Making a minibinder better against AMP nucleosidase, one mutant at a time

The target is AMP nucleosidase from the bacterium Pigmentibacter, an enzyme that splits AMP into adenine and ribose 5-phosphate; the chain used here may be only one domain of it. The binder is a 70-residue helical minibinder. All structures and outcomes below are computed: each effect comes from a structure prediction model's view of the interface, and no experiment has confirmed any of it.

Target sequence: MNFALPPSIALYYSTASNLPNDLINEGFNIGTYFGKLACNLILENSKNCPLTTSIIEGSLQQKKSNEFFYAKSKEEKIINSDILLFLPGGLETLEDLLFCFNYNKNLNLKKTIIIYNFSNFYENLLNWFEEVSLINIINSSSDLFCICQNLHEINYFFNEE
Starting binder sequence: MTEEEINEELKALWYKYSLIASYYNYNINKAEKAGDEEKVERLEKKLEEKNAQYKKEKEELLEMREEVRQ

Computed backbone of the complex, before any changes:
């Protein structure tokens, strides 16, 4: 069967219960965007997560048949997804990012990894990746992930040639 | 150009290329799963061209930065 379905999106983000309003609003915008595309979403499994709630709310308002999932393991989350999208988050999110890099590379899964640099949240991390690439500790950061500064750049991905 | 301006252009070039490279890799993988070998070959060739242009522009900026540092 040809690959004609919308991609499945694994979302990685802060599960903190007290987040800035602009990040919560952006979660709603992300949910709205992927809801319009009817993308299945694989979410963070945490209680009282306002970012999860806002993503689900945005998606549900589009009234499409897409579904929400919670993976049982880090590996399952990657394997069941086409795109791994990293929203602002903390240490656990960074741990998942590095795990995704290695797992994707070691198994040659060719998953698309996107760092969503909302309000320059990841700017210092991105500077670090650039620095280590220049001294050849890492071959090339461009082969590991792409950087999207806003939702418009994420939309670029889903426009065909 | 100042070194700061060159560094900003290097960052902008990297961000731009990262998006281009991932777009092509995503669509190459999609075409592979669909069995569309002609599209895979076409997209791989375009990505190779984009990569070569990125490396050329990056090298030019790095040379400019080295000259300013002298």
């Amino acid at each position: 069967m040809n690959f004609a379905l919308p991609p499945s999106i694994a979302l990685y983000y802060s599960t903190a219960s007290n987040l800035p309003n602009d990040l919560i609003n952006e979660g709603f915008n992300i949910g709205t965007y992927f809801g319009k595309l009817a993308c299945n979403l694989i979410l963070e499994n945490s209680k009282n997560c306002p970012l999860t709630t806002s993503i689900i709310e945005g998606s549900l308002q589009q009234k499409k048949s897409n579904e929400f999932f919670y993976a049982k393991s880090k590996e399952e989350k990657i394997i069941n997804s086409d795109i791994l999208l990293f929203l602002p988050g903390g240490l656990e999110t960074l741990e998942d990012l590095l795990f995704c890099f290695n797992y994707n590379k070691n198994l040659n899964l060719k998953k698309t990894i996107i760092i969503y640099n909302f309000s320059n949240f990841y700017e210092n991390l991105l500077n670090w990746f650039e620095e280590v690439s220049l001294i050849n500790i890492i071959n090339s950061s461009s082969d590991l992930f792409c950087i999207c500064q806003n939702l418009h750049e994420i939309n670029y991905f889903f426009n065909e040639e | 150009m100042t070194e700061e301006e060159i560094n900003e252009e290097l960052k902008a070039l990297w961000y731009k290329y990262s998006l281009i490279a991932s777009y092509y890799n995503y669509n190459i993988n999609k075409a592979e799963k669909a069995g569309d070998e002609e599209k895979v070959e076409r997209l791989e060739k375009k990505l190779e061209e984009k990569n070569a242009q990125y490396k050329k522009e990056k090298e030019e900026l790095l040379e400019m930065r080295e000259e300013v540092r002298q």

The site on the target mixes three kinds of surface. There is a helix with acidic residues, E123 and E130, beside the greasy L126. Next to it is a strand region with F145, C146 and I147. Beyond that lie the aromatic Y156 and F157, followed by the acidic E160 and E161. In the starting model, the binder covers this mostly with its helix 1. K11 and Y15 face E123, W14 sits over L126, E130, F145 and I147, L19 reaches E153, Y156 and F157, and Y23 and Y26 lie near F157.

Each mutant below is compared with the parent sequence, meaning the best design so far.

1. Y15->R + N27->F, both in helix 1. This mutant is predicted to be helpful, so both replacements are carried forward. In the starting design, Y15 hydrogen-bonds to the target's E123 and touches L126, I147 and Q149, while N27 makes only marginal contact with E160. R15 now forms a salt bridge with E123 and keeps L126, and F27 gains contact with F157 and E160. A likely reason is that a positive charge suits E123 while an aromatic ring suits F157, but the pair was tested together, so neither can claim the gain.

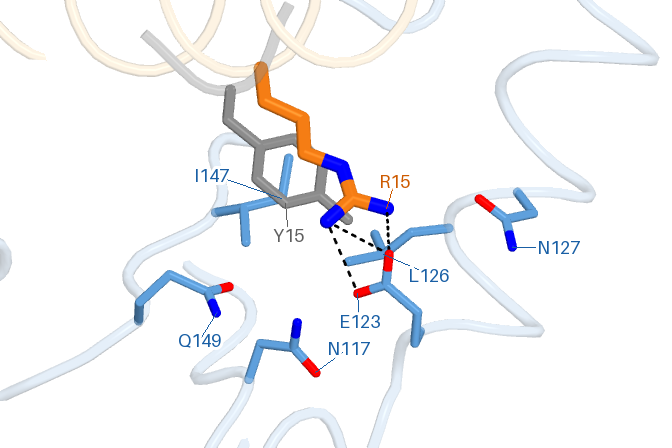
Close-up of Y15->R, with the old side chain in gray, the new one in orange and target residues including E123, L126 and I147 in blue. In every panel, a dashed line is a polar contact in that particular model; only those that persist from model to model count as bonds in the text.

2. L10->T + L19->E, both in helix 1. The prediction is strongly harmful, and the parent sequence stays. L10 has only slight contact with E130, but L19 sits against C146, E153, Y156 and F157. The mutant has no reliable predicted pose, so its new contacts cannot be read. Glutamate at 19 would put a negative charge among greasy residues and near the acidic E153, which probably hurts.

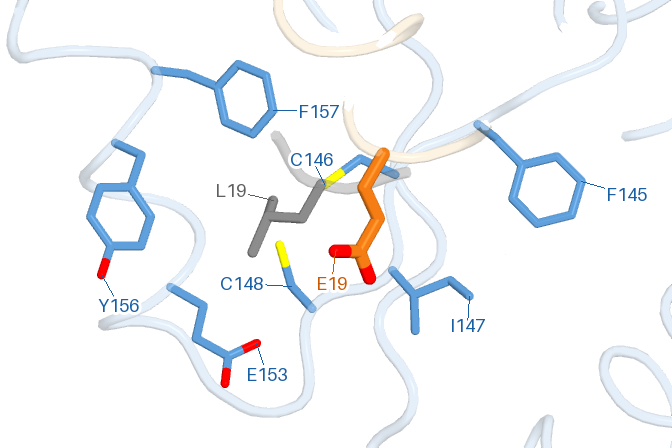
Close-up of L19->E, with C146, E153, Y156 and F157 among the target residues drawn.

3. K11->Q + W14->M, both in helix 1. Together they are predicted to be helpful and join the parent sequence. K11 had a salt bridge with E123 and a hydrogen bond to N127; Q11 hydrogen-bonds to N127 and E130. W14 had touched F129, S142, F145 and I147 and hydrogen-bonded to S141, whereas M14 now meets E130 and L134. R15 also gains a salt bridge with E130 and a hydrogen bond to N127. Perhaps the smaller, uncharged side chains leave R15 freer to serve both acids, though the model does not separate the two replacements.

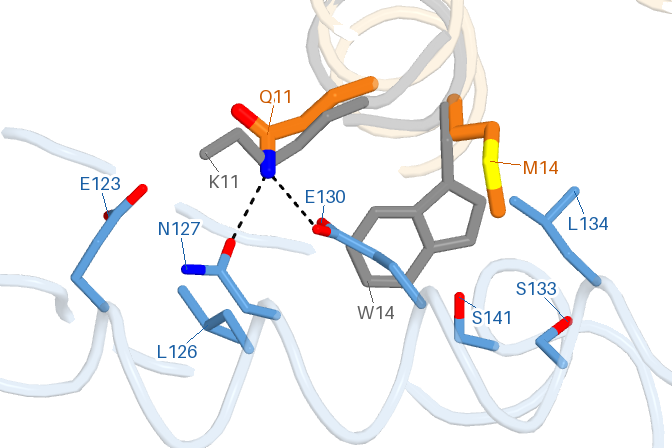
Close-up of W14->M + K11->Q, with E123, N127, E130 and L134 among the target residues drawn.

4. Y23->E + K33->Y, both in helix 1. This mutant is predicted to be strongly harmful and is dropped. Y23 lies against Y156 and hydrogen-bonds to the backbone of E161; K33 sits near K111, which has the same charge. No trustworthy pose comes back. Removing K33 might have eased a repulsion, so the likelier problem is E23, an acid placed near E160 and E161.

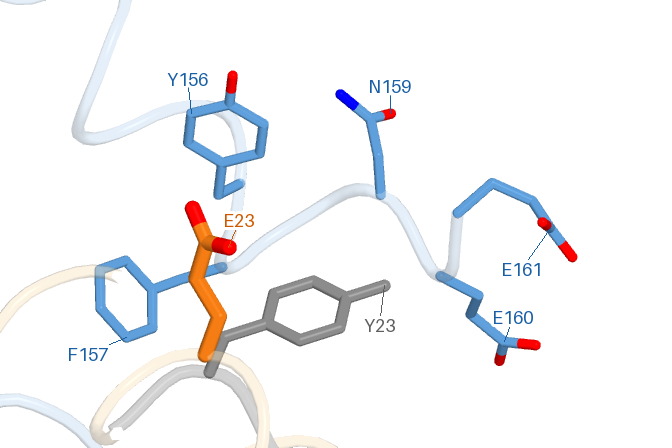
Close-up of Y23->E, with Y156, F157, E160 and E161 among the target residues drawn.

5. L19->Y in helix 1 + K58->E in helix 2. Expect strong harm here, according to the model; the parent sequence stands. L19 had covered C146, E153, Y156 and F157. Y19 instead touches T112 and C146 and hydrogen-bonds to the backbone of K111 and I113, in a binding pose that has changed. K58 had only a faint contact with L134, and E58 has none that lasts. The bulkier, more polar tyrosine may not fit where leucine did.

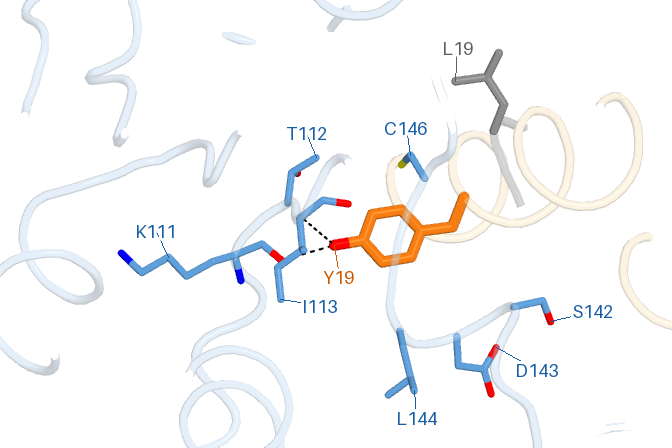
Close-up of L19->Y, with K111, T112, I113 and C146 among the target residues drawn.

6. N29->E in helix 1 + D36->N in the loop between the helices. The pair is predicted to be strongly harmful, so neither is kept. N29 makes marginal contact with K110, and D36 has no stable contact with the target. The mutant's pose is not reliable. On charge alone, E29 should suit K110, so the contacts do not explain this result.

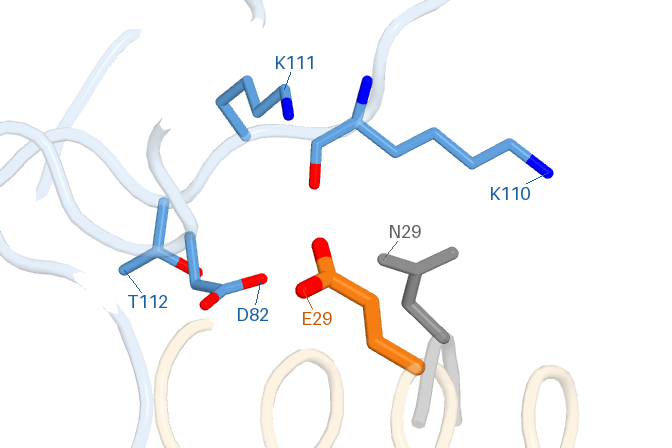
Close-up of N29->E laid onto the earlier design's pose, with K110 and K111 among the target residues drawn.

7. M14->H + F27->R, both in helix 1. For this mutant the prediction is strongly harmful, and the parent sequence is unchanged. M14 had rested on E130 and L134, and F27 on F157 and E160. The model cannot settle on a pose for the replacements. Both swap a greasy side chain for a polar one, which probably costs contact with L134 and F157, even though R27 would be near the acidic E160.

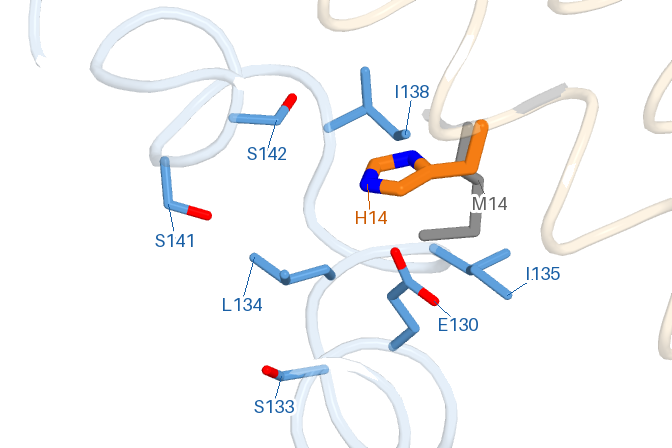
Close-up of M14->H, with E130, L134 and S141 among the target residues drawn.

8. M14->F + R15->Y, both in helix 1. Again the mutant is predicted to be strongly harmful and is not carried forward. The parent's R15 has salt bridges with E123 and E130, touches L126 and I147, and hydrogen-bonds to N127. M14 touches E130 and L134. With no dependable pose, the new contacts are unknown. Tyrosine has no positive charge to offer the two acids, a plausible part of the loss.

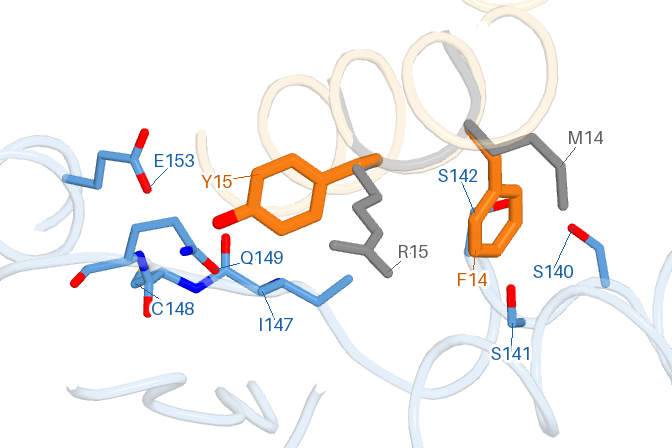
Close-up of R15->Y + M14->F laid onto the earlier design's pose, with S141, S142, I147 and Q149 among the target residues drawn.

9. L10->F + R15->A + S18->M, all in helix 1. This triple is predicted to be strongly harmful and is set aside. L10 touches L134, R15 holds E123, E130 and N127, and S18 sits against S142 and C146. The pose is too uncertain to read. Alanine is too short and uncharged to replace R15's contacts, but the larger side chains at 10 and 18 could matter as well.

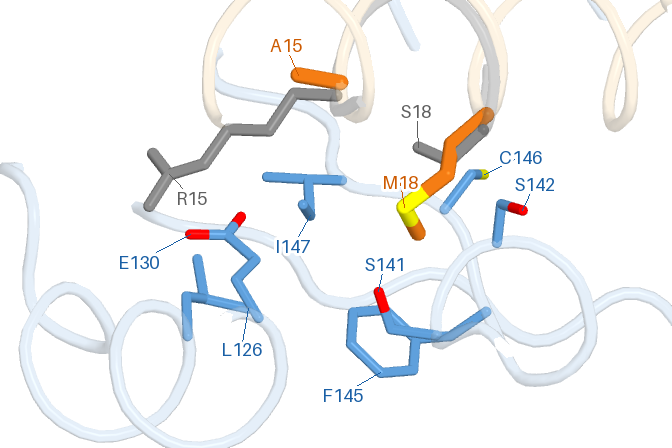
Close-up of R15->A + S18->M laid onto the earlier design's pose, with E130, S142 and C146 among the target residues drawn.

10. L10->F + Y17->G, both in helix 1. The model calls this one strongly harmful, and the parent sequence remains. L10 had touched L134 and Y17 had touched S142; F10 and G17 hold no steady contact at all. Nearby, M14 loses L134, and R15 loses its hydrogen bond to N127. Glycine has no side chain to reach S142 and tends to loosen helices, which may contribute.

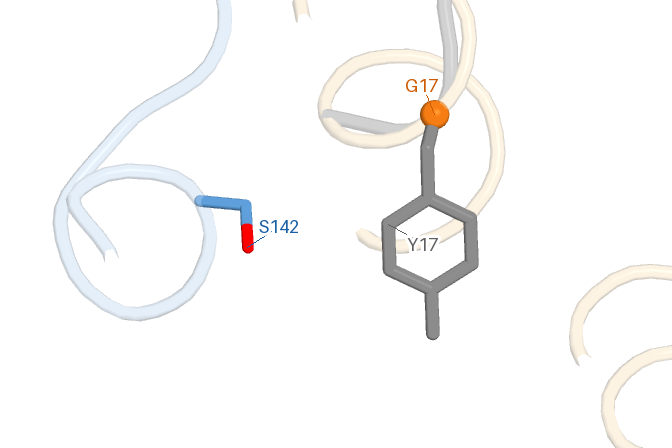
Close-up of Y17->G, with the target's S142 drawn.

11. Q11->H + S18->A + A34->R, all in helix 1. This mutant is predicted to be helpful, and all three replacements enter the parent sequence. H11 keeps a hydrogen bond to N127, trades the one to E130 for one to E131, and touches all three residues. A18 still covers S142 and C146. R34, where alanine had no steady contact, forms a salt bridge with E160. That new pairing of opposite charges is a reasonable source of benefit, but the three are not separated.

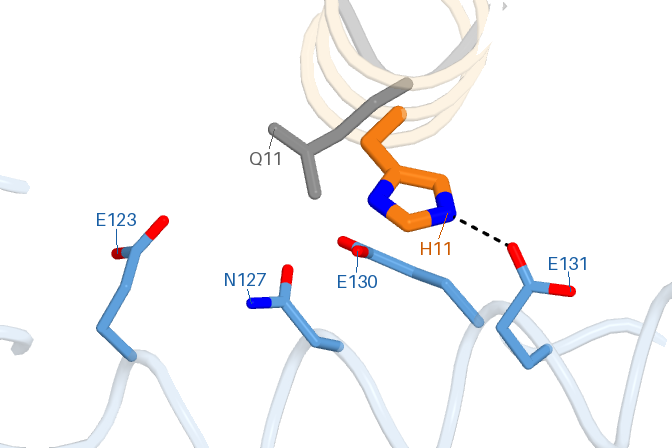
Close-up of Q11->H, with N127, E130 and E131 among the target residues drawn.

12. R15->H + L19->Y in helix 1, + L62->V in helix 2. Strong harm is predicted, and none of the three is kept. R15 pairs with E123 and E130, L19 covers C146, E153, Y156 and F157, and L62 touches L134. The mutant gives no pose worth trusting. Histidine is usually mostly uncharged, so it probably answers the two acids less well than arginine.

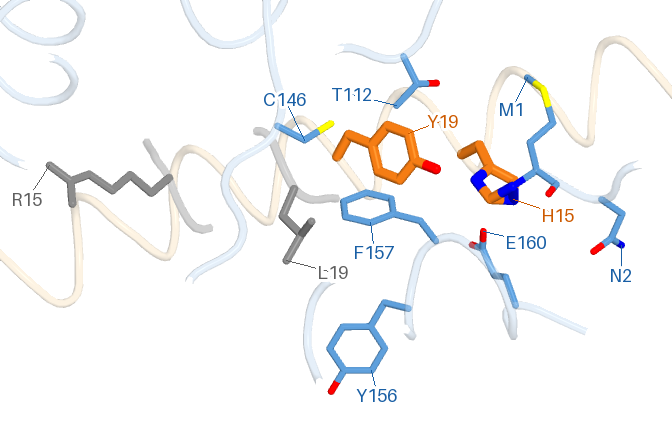
Close-up of L19->Y + R15->H, with C146, Y156, F157 and E160 among the target residues drawn.

13. H11->R + R15->H + A18->H, all in helix 1. The triple is predicted to be strongly harmful, so the parent sequence holds. Here the contacts are readable. R11 keeps only a hydrogen bond to N127, and H15 touches I147 but loses both salt bridges. H18 gains hydrogen bonds to S141 and the backbone of S142. Elsewhere, L10 loses L134, L19 loses C146, and R65 loses its salt bridge with E131. The new bonds at 18 apparently do not repay the lost charge pairs.

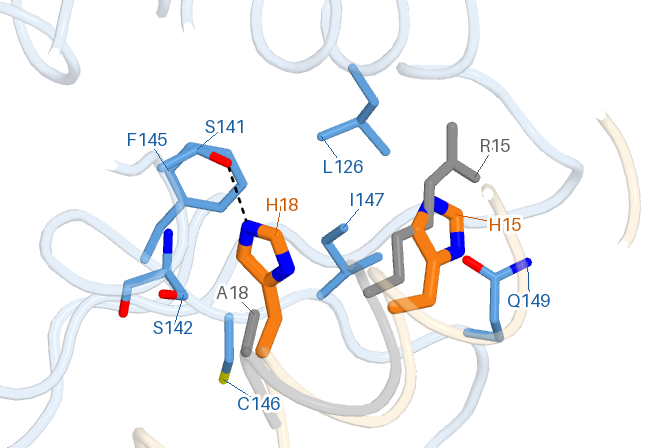
Close-up of R15->H + A18->H, with L126, S141, S142 and I147 among the target residues drawn.

14. R15->H in helix 1 + K46->N in helix 2. The outcome is predicted to be strongly harmful, and both are dropped. R15 bridges E123 and E130, while K46 only grazes E161. No firm pose emerges. Both replacements remove positive charge facing acidic residues, which fits the loss.

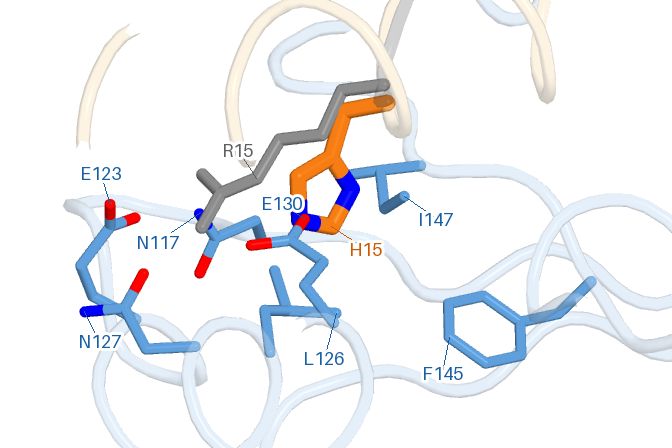
Close-up of R15->H laid onto the earlier design's pose, with E123, N127 and E130 among the target residues drawn.

15. R34->I in helix 1 + L62->Y in helix 2. This mutant, too, is predicted to be strongly harmful; the parent sequence stays. R34 has its salt bridge with E160, and L62 touches L134. The model offers no reliable pose. Isoleucine cannot pair with E160, though the bulkier, more polar Y62 may be equally to blame.

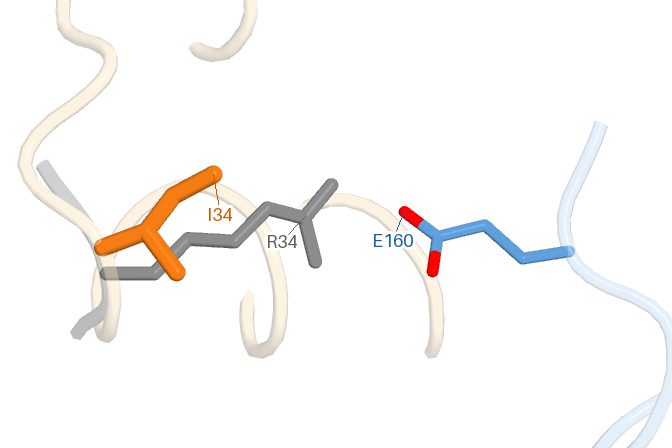
Close-up of R34->I laid onto the earlier design's pose, with the target's E160 drawn.

16. R15->F + F27->H, both in helix 1. Strongly harmful is the prediction, and neither is carried forward. R15 bridges E123 and E130, and F27 touches F157, N159 and E160. The new pose is unreliable. Phenylalanine at 15 can touch greasy neighbors but has no charge for the acids, a likely weakness.

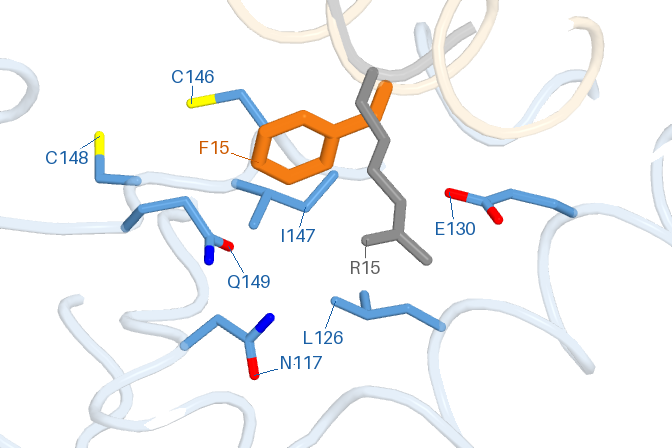
Close-up of R15->F laid onto the earlier design's pose, with L126, E130 and I147 among the target residues drawn.

17. R15->K + S22->T in helix 1, + R42->H in helix 2. The mutant is predicted to be strongly harmful, and the parent sequence is kept. R15 has its usual acidic partners, S22 touches C146 and F157, and R42 has no steady contact. The pose cannot be trusted. Lysine keeps the positive charge at 15, so charge alone does not explain this result, and the contacts do not say which replacement matters.

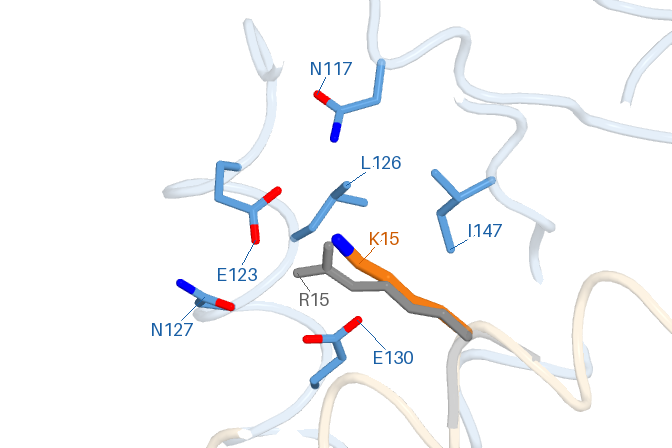
Close-up of R15->K laid onto the earlier design's pose, with E123, N127 and E130 among the target residues drawn.

The best design overall is mutant 11, predicted to be far better than the starting sequence. It carries K11->H (by way of Q), W14->M, Y15->R, S18->A, N27->F and A34->R.

Final binder sequence: MTEEEINEELHALMRKYALIASYYNYFINKAEKRGDEEKVERLEKKLEEKNAQYKKEKEELLEMREEVRQ

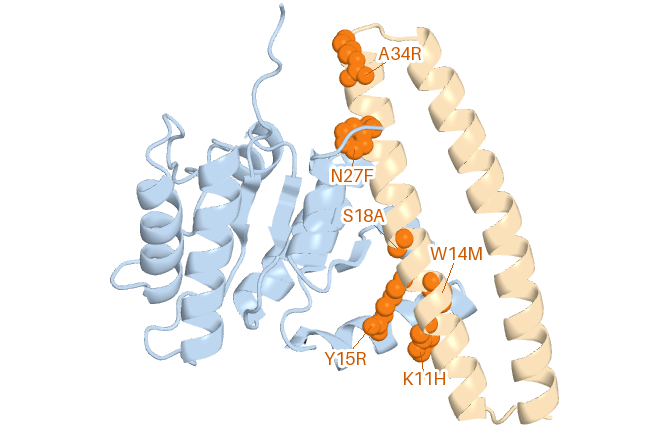
The whole final complex, with the target in pale blue, the binder in pale orange and the side chains that differ from the start as orange spheres.

So what does this target want from a binder? The predictions favor a helix that matches charge at its acidic spots and stays greasy between them. Position 15 faces E123 and E130, and arginine is the favored choice; every mutant replacing it with Y, A, H, F or K does much worse, though always alongside other replacements. Position 34 favors arginine for E160, and position 11 a polar side chain that can hydrogen-bond near N127.

Position 19 favors leucine against C146, Y156 and F157; mutants with E or Y there do badly. Methionine at 14 and leucine at 10 and 62 suit the area around L134, and phenylalanine at 27 suits F157. Position 18 seems to favor something small, and tyrosine at 23 suits Y156 and the E161 backbone.

Avoid acids near E153, E160 and E161, and be wary of polar replacements at the greasy positions or of giving up R15. Nearly all of this comes from combined replacements, so testing them singly is the sensible next step.